Researcher: The target is cell division protein ZapA from Thermotoga: MKKKVSVRLGKRVYNLITDEDTEIVRRTIERIEKDFKRYEEYVDEVGIDHILFVMLANAVLENMKMAEKIRELKKKISYVLKDGEDVP

The starting antibody Fv, numbered sequentially along each chain, is: VH: QVQLVESGPEMRKPGESLKISCKTSGYDFDGPSIAWVRQLPGKGLQWMGIIFPRNSKKRYHPSVQGHVTMSTDSSLTTAYLQWSSLKASDTGIYYCARFQLILGGPFYFASWGQGTLVTVSS VL: DIQLTQSPDSLAVSLGERATINCKSSQSLLDDDDGKSDFAWYQHKSGQPPKLLFFWESFDLSGVSDRFSGSGSGTDFTLTIDNLQAEDVALYYCQHHYKRIYNFGQGTKLEIK

Here is the predicted structure of the unmutated complex.
């Protein structure tokens, strides 16, 4: 079931529609609001466009680092499984 | 590539005026901001102020408020620091720095000019 | 007004050894919203502009040797340089940017013993 969610960043309200799990949506919005508070005092000087870009860039970077960690873990798991197959 | 190139060394007498410059390139000049940091003889680094080119808002450290003026010229992508009346105690090295995005973090002073030596003596 | 006090004012450390520099803030720099401190470390070598080493308590920046590390939180911060090299001779500064003020500590001079 799709539901409407609103996120307030400064003076702007962003409306979203999602069918994702309620808990993950809540955590996502909390993270966005928390990260925004770091930049909130600069909105008038820097502009919300630059702040949103900074937040996007940091989120994408975090995603890329997590993907790399997952690849490394998959390699380690593959090695353990191959070593276990060689056990008589 | 972000670059900040400052104007050359200056020699002046007390009471004279001076305007030094910080030419920027490699980024949107109307982006974050430009800060000025000085090092006086025998002292550490001292933040002097920050100016936001997008709306020209400024914040000065109290120790230099009223003594210096920061400004920008967007058409020249240049920030300026100026004195209407220099003092001998203004002798030092003056750096411009960009308050900029560092991927993976918030804004910090990551890019710096090479420094401008200002000498004020009788 | 937040004051940053570094200790020691200067130190000499043998090549290959560990250097430790402390910075104490008169008030907590911890951001209640993200649990990170409004704090950074800089290196300033003679004849060069200052160089940002890392921000928050410790954040890995490209172009900074992994021999450099940071620790601490809130009011007490430590910069550690392992396996000291000759190229590490410099002045080191902590900096806060709490409530849009960007003051530095007084600096710490690091020399080879």
């Amino acid at each position: 079931m799709k539901k409407k969610v609103s996120v307030r960043l400064g003076k702007r309200v962003y409306n979203l529609i999602t069918d994702e799990d309620t808990e993950i949506v809540r955590r996502t919005i909390e993270r966005i609001e928390k990260d925004f508070k770091r930049y909130e005092e600069y909105v008038d000087e820097v502009g919300i466009d630059h702040i949103l870009f900074v937040m996007l860039a940091n989120a994408v970077l975090e995603n890329m680092k997590m993907a790399e960690k997952i690849r490394e873990l998959k390699k380690k798991i593959s090695y353990v499984l191959k070593d276990g197959e060689d056990v008589p | 590539q972000v670059q900040l190139v400052e104007s050359g060394p200056e020699m002046r007498k007390p009471g004279e005026s001076l305007k030094i410059s910080c030419k920027t390139s490699g980024y949107d000049f109307d982006g974050p901001s430009i800060a000025w940091v000085r090092q006086l003889p025998g002292k550490g680094l001292q933040w002097m102020g920050i100016i936001f080119p997008r709306n020209s808002k400024k914040r000065y450290h109290p120790s230099v408020q009223g003594h210096v003026t920061m400004s920008t010229d967007s058409s020249l992508t240049t920030a300026y620091l100026q004195w209407s009346s220099l003092k001998a105690s203004d002798t030092g090295i003056y750096y411009c720095a960009r308050f900029q995005l560092i991927l993976g973090g918030p804004f910090y002073f990551a890019s710096w000019g090479q420094g401008t030596l200002v000498t004020v003596s009788s | 007004d937040i004051q940053l006090t570094q200790s020691p004012d200067s130190l000499a450390v043998s090549l290959g050894e560990r250097a430790t520099i402390n910075c104490k803030s008169s008030q907590s720099l911890l951001d209640d919203d993200d649990g990170k401190s409004d704090f950074a470390w800089y290196q300033h070598k003679s004849g060069q502009p200052p160089k940002l080493l890392f921000f928050w308590e410790s954040f890995d920046l490209s172009g900074v040797s992994d021999r450099f590390s940071g620790s601490g939180s809130g009011t007490d911060f430590t910069l550690t340089i392992d396996n000291l090299q000759a190229e590490d001779v410099a002045l080191y500064y902590c900096q806060h940017h709490y409530k849009r003020i960007y003051n530095f500590g007084q600096g710490t001079k690091l020399e080879i013993k």

Modeller: All structures here are computed, so every effect on binding is a prediction rather than a measurement.

Researcher: The first step makes H:N55Y in the heavy chain and L:K36R in the light chain. What happens?

Modeller: The pair is predicted to be beneficial and gives the new parent sequence. The starting antibody has no reliable placement on ZapA, whereas now H:Y55 in CDR-H2 rests against target D44, E45 and G47. Its broad ring may suit this helix end and the adjoining loop. L:R36 in CDR-L1 sits near the like charge of target R38, so tyrosine seems the likelier contributor, though neither mutation is tested alone.

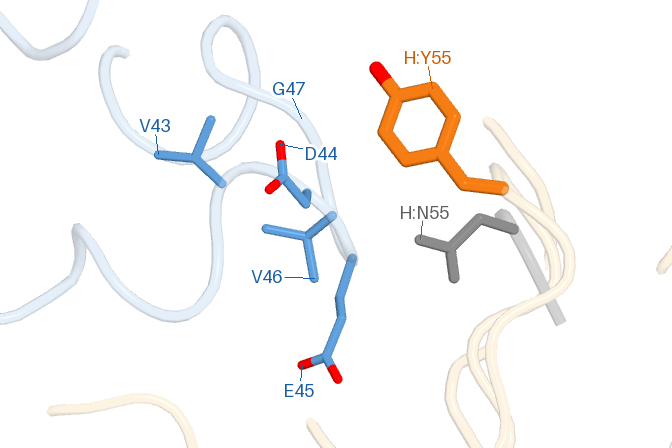
H:N55Y beside target D44, E45 and G47, with the old side chain gray, the new one orange and target residues blue. Dashes in these pictures mark polar contacts in a single prediction; only those that persist from model to model count as bonds in the text.

Researcher: What about L:D31S and L:D33Y in CDR-L1?

Modeller: They are predicted to be neutral, so the parent stays. L:S31 gains a hydrogen bond to target R38, and L:Y33 touches R38 as well as the K37 that aspartate contacted. L:D38 also forms a salt bridge with R38, and L:R36 is no longer near that charge, but L:W56 loses its packing there. These changes may offset one another.

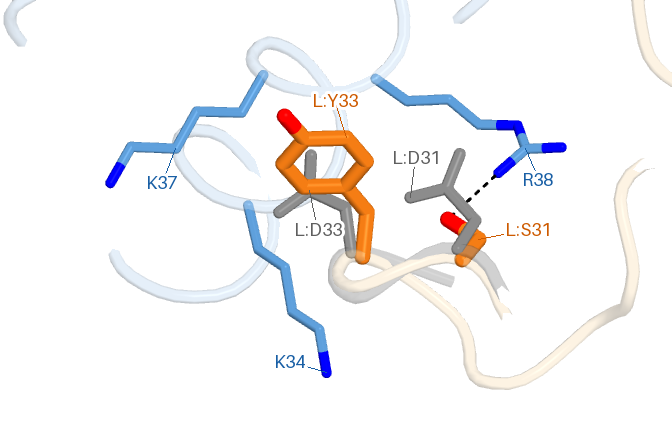
L:D33Y and L:D31S near target K34, K37 and R38, with the old binder laid onto the new pose.

Researcher: And H:R59G with H:G105A?

Modeller: The predicted effect is negative, and both are discarded. In the parent, H:R59 forms a salt bridge with target E45, while H:G105 in CDR-H3 grazes target Y39 and N58. The mutant cannot be placed reliably. Losing the charge pair could be responsible, as could adding a methyl group to the loop.

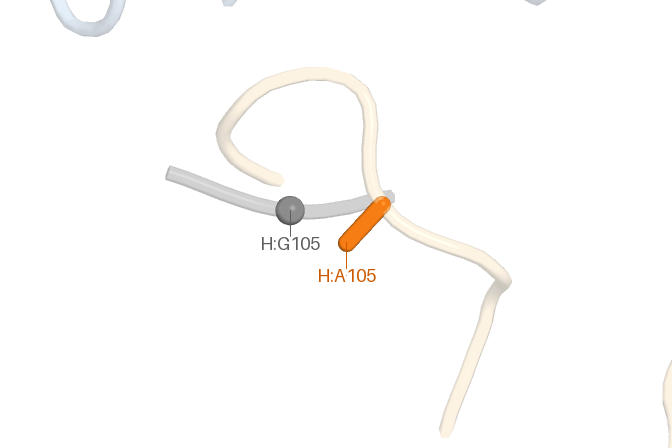
H:G105A, with no target residue close enough to be drawn.

Researcher: How do L:D34V and L:Y102D fare?

Modeller: They are predicted to be deleterious. L:V34 lies against target R38, which the aspartate only brushed, but L:D102 in CDR-L3 gives up tyrosine's hydrogen bond to target Y42 and finds no lasting replacement. Aspartate may be too short to reach. The parent is unchanged.

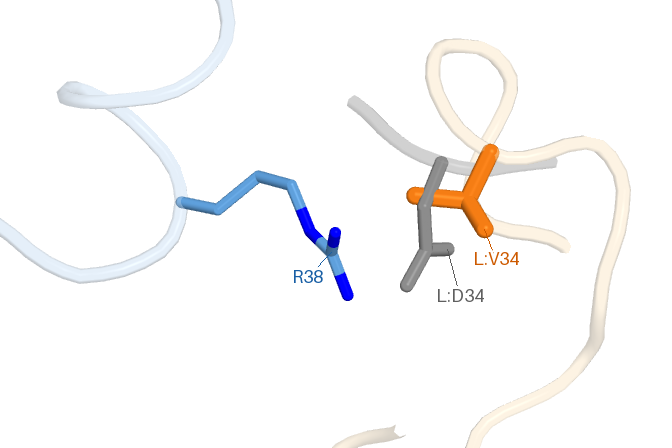
L:D34V beside target R38, with the old binder laid onto the new pose.

Researcher: What follows from H:L101I, H:L103V and H:G105M in CDR-H3?

Modeller: This step has a negative predicted effect and is dropped. H:I101 still meets target V54, and H:V103 adds N58 to leucine's contacts with A57 and L61, but H:M105 makes no consistent contact. Elsewhere, H:F107 trades target V54 for Y42, among other gains and losses. Branching near the backbone, or extra bulk in place of glycine, may alter how the loop fits.

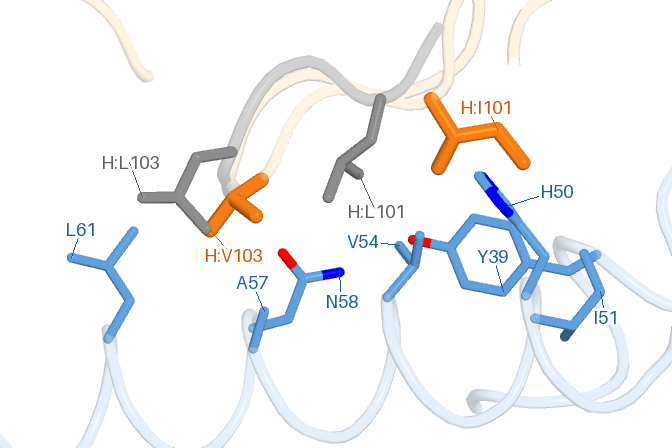
H:L103V and H:L101I near target V54, A57, N58 and L61.

Researcher: Suppose the mutations are H:R54Y, H:F107L and L:R100F.

Modeller: That is predicted to be strongly deleterious, with no dependable pose, so the parent stands. There, H:R54 bonds to the backbone of target V46 and pairs with D49, H:F107 nestles against Y39, I51 and V54, and L:R100 forms salt bridges with E41 and E45. Uncharged rings cannot replace those charge pairs, and leucine offers less surface than phenylalanine. Any of these could matter.

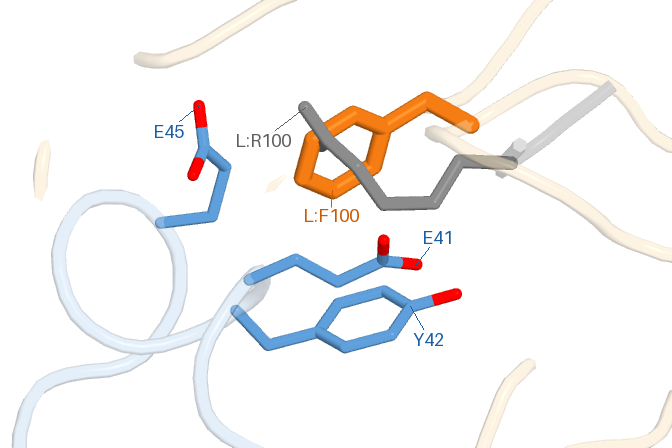
L:R100F beside target E41, Y42 and E45.

Researcher: What do H:Y55L and H:F99S do?

Modeller: Their predicted effect is negative, and neither is kept. H:L55 retains only target E45 of tyrosine's three partners, and H:S99 loses phenylalanine's contact with target Y42. The antibody shifts, bringing H:R54 to target H50 but breaking the backbone hydrogen bond from H:G104 to N58. One or both rings may help set its position.

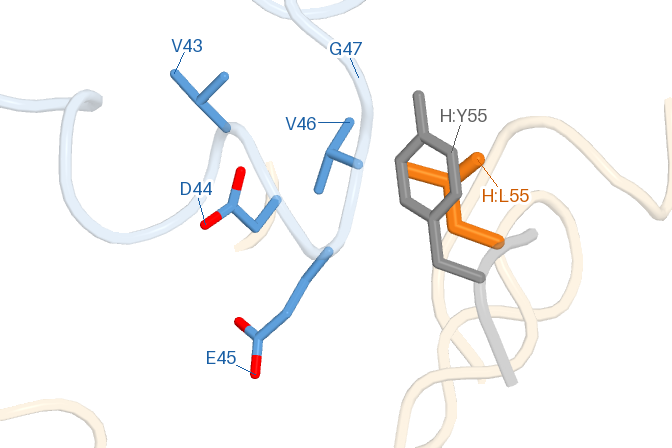
H:Y55L near target D44, E45 and G47.

Researcher: How about H:G104H, H:F107L and L:R100Y?

Modeller: The predicted effect is strongly negative, and the set is rejected. No convincing pose emerges. Histidine may crowd the spot where the H:G104 backbone meets target N58, leucine shrinks the side chain facing Y39, I51 and V54, and tyrosine removes the charge opposite E41 and E45. Their contributions cannot be separated.

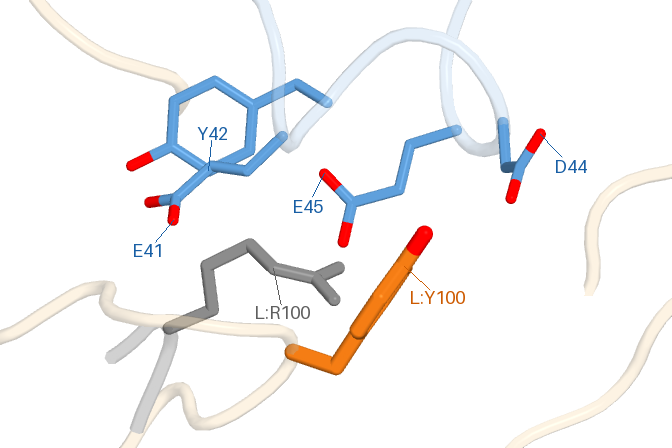
L:R100Y near target E41, Y42 and E45.

Researcher: What if H:Y55N restores the asparagine, together with H:L101F?

Modeller: The combination is predicted to be deleterious, so the parent remains. H:F101 reaches beyond target V54 to A57 and N58. H:N55 hydrogen-bonds to the backbone of target D44 and touches E45, but loses G47. The lost tyrosine surface may outweigh whatever phenylalanine adds.

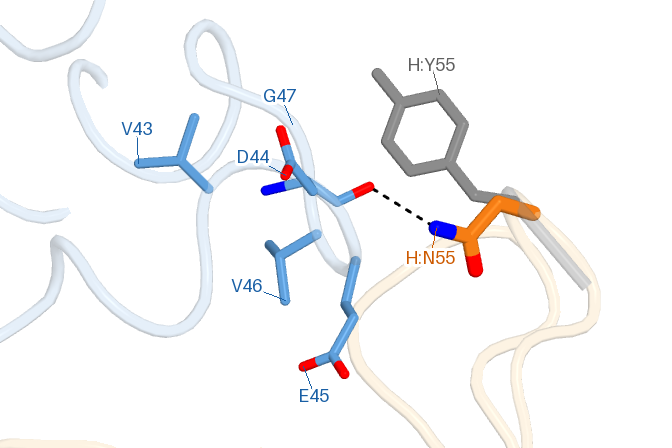
H:Y55N beside target D44, E45 and G47.

Researcher: And H:F52A, H:K57S and L:D33N?

Modeller: Together they are predicted to be strongly deleterious and are set aside. In the parent, H:F52 covers target Y42, E45 and V46, H:K57 leans on E45, and L:D33 touches K37. The mutant's placement is uncertain, plausibly because shortening two CDR-H2 side chains strips away packing around E45.

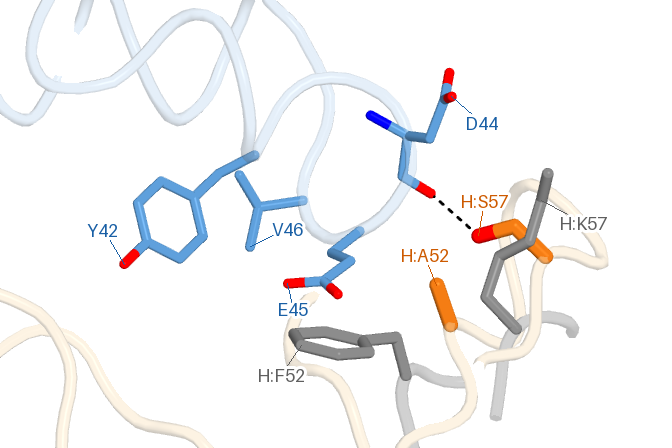
H:F52A and H:K57S near target Y42, E45 and V46.

Researcher: What comes of H:R54Y, H:K57M and H:G104L?

Modeller: The step has a strongly negative predicted effect and is not carried forward. With no trustworthy pose, only the old contacts offer clues. Two positive charges disappear beside target E45 and D49, and leucine may obstruct the close approach of H:G104 to target N58.

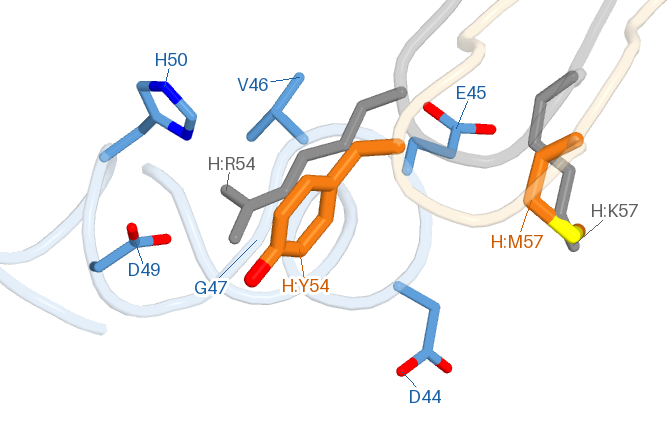
H:R54Y and H:K57M near target E45, V46 and D49.

Researcher: How do H:L101F, L:D31S and L:I101L fare?

Modeller: They are predicted to be beneficial, and all three enter the parent sequence. H:F101 spreads across target V54, A57 and N58, where leucine met only V54. L:S31 hydrogen-bonds to target R38, which aspartate did not consistently reach, and L:101 has no regular contact before or after. H:F107 gains target H50, while L:W56 leaves R38. Broader coverage of the helix, this time with H:Y55 retained, is a plausible reason, but no mutation is isolated.

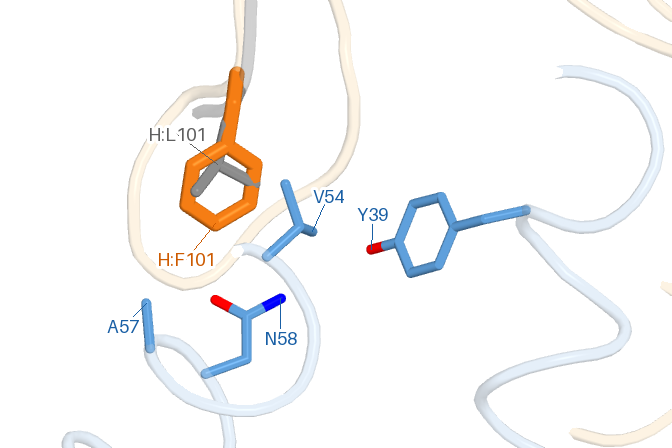
H:L101F beside target Y39, V54, A57 and N58.

Researcher: What about H:R59T, L:D34E and L:R100E?

Modeller: The predicted effect is strongly negative, leaving the parent in place. Both arginines lose their salt bridges to target E45, and L:E100 puts a negative charge beside it, probably turning attraction into repulsion. L:E34 also loses the bridge to target R38 that aspartate makes in this parent, despite keeping its charge.

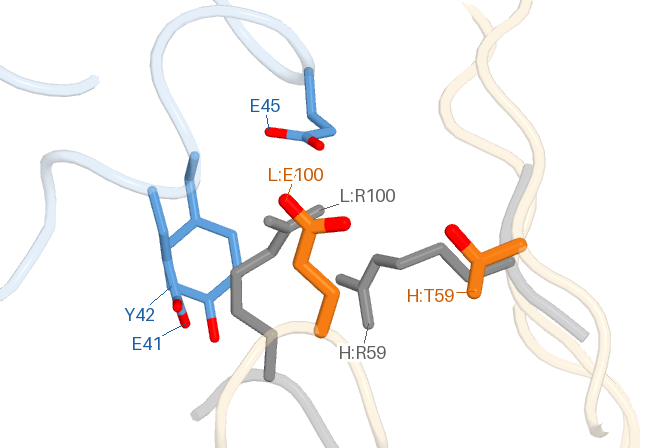
L:R100E and H:R59T near target E41, Y42 and E45.

Researcher: And H:R54K, H:Y55N and L:R100H?

Modeller: These are predicted to be strongly deleterious and are discarded. H:K54 lies along target E45 to G47 without arginine's D49 salt bridge or V46 backbone bond, suggesting that charge alone is insufficient. H:N55 again bonds to the D44 backbone but loses G47. L:H100 keeps the packing on target E41 and Y42 and hydrogen-bonds to E41, yet lacks the E45 bridge.

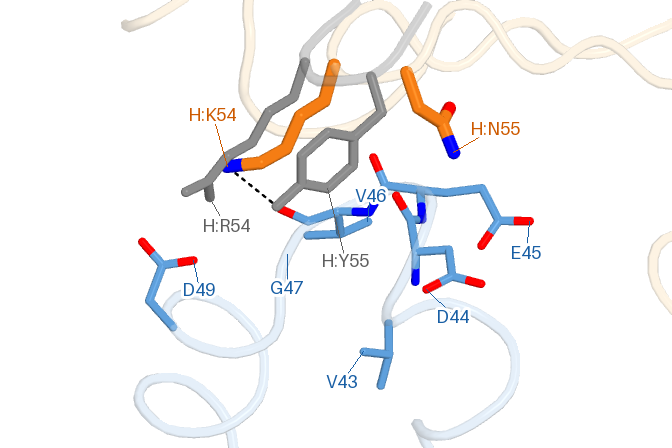
H:R54K and H:Y55N near target D44, E45, V46, G47 and D49.

Researcher: What happens with H:Y55H, H:F101L and H:G104S?

Modeller: Their predicted effect is strongly negative, so none is kept. The antibody has no well-defined placement. Smaller side chains probably cover less of target D44, E45 and G47 at H:55, and less of A57 and N58 at H:101. Serine may also disturb the backbone shape through which H:G104 bonds to N58.

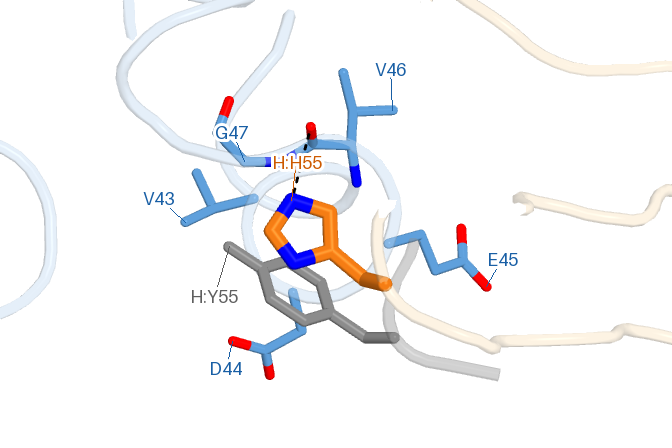
H:Y55H beside target D44, E45 and G47.

Researcher: How about H:R54F, H:F101Y and H:F107M?

Modeller: The trio is predicted to be strongly deleterious, and the parent holds. Again the pose is unresolved. H:F54 cannot reproduce arginine's polar bonds to target V46 and D49, H:Y101 adds a hydroxyl to the ring facing V54 and A57, and H:M107 removes the ring against Y39, H50, I51 and V54. Each is a possible cause.

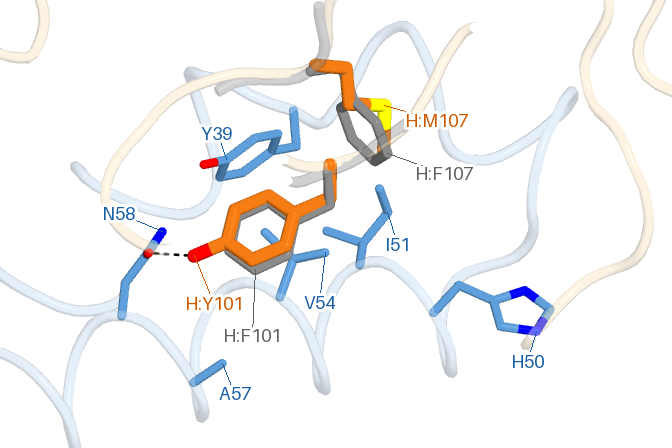
H:F101Y and H:F107M near target Y39, H50, V54 and A57.

Researcher: What do H:D30T, H:S33Y and L:Y102W do?

Modeller: The predicted effect is positive, and they join the parent sequence. Neither CDR-H1 position had a lasting contact before. Now H:Y33 rests on target V46 and H50 and hydrogen-bonds to H50, while H:T30 skims both. L:W102 replaces a hydrogen bond to target Y42 with packing. H:R59 and L:H97 gain bonds to target E41, although H:F52, H:Y55 and H:F107 each lose a contact. The added aromatic surface may explain the gain, but the credit belongs to the set.

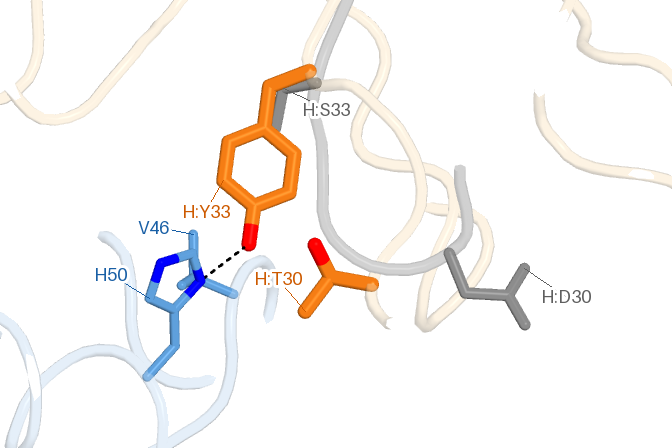
H:S33Y and H:D30T beside target V46 and H50.

Researcher: Which design is best overall?

Modeller: The one combining steps 1, 12 and 17. It is predicted to be far better than the start, with moderate confidence in its modelled interface: VH: QVQLVESGPEMRKPGESLKISCKTSGYDFTGPYIAWVRQLPGKGLQWMGIIFPRYSKKRYHPSVQGHVTMSTDSSLTTAYLQWSSLKASDTGIYYCARFQFILGGPFYFASWGQGTLVTVSS VL: DIQLTQSPDSLAVSLGERATINCKSSQSLLSDDDGRSDFAWYQHKSGQPPKLLFFWESFDLSGVSDRFSGSGSGTDFTLTIDNLQAEDVALYYCQHHYKRLWNFGQGTKLEIK

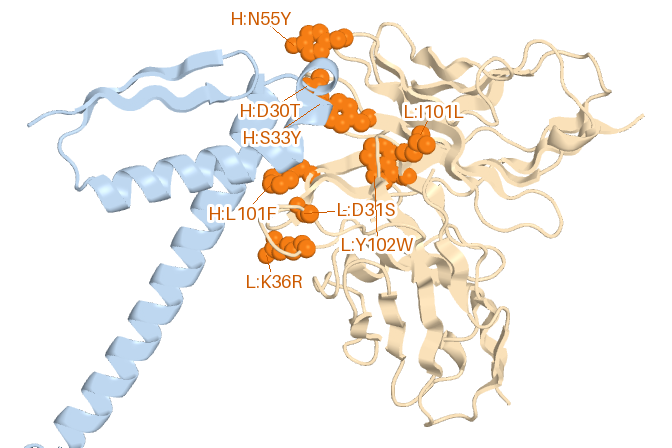
The whole final complex, with the target pale blue, the binder pale orange and side chains that differ from the start as orange spheres.

Researcher: So what does this target want from a binder?

Modeller: The predictions favor arginines at H:54, H:59 and L:100 facing the target's acidic E41, E45 and D49, and aspartates at L:34 and L:38, with serine at L:31, facing its R38. They favor aromatic rings at H:33, H:52 and H:55 around target E45 to H50, at H:99 and L:102 against Y42, and at H:101 and H:107 around V54. Further along that helix, H:L103 covers A57 and L61, and glycines at H:104 and H:105 offer their backbones to N58.

Because the mutations come in groups, each preference is an inference. The predictions argue against replacing those arginines, shrinking the rings, adding side chains to the glycines or placing a negative charge beside target E45.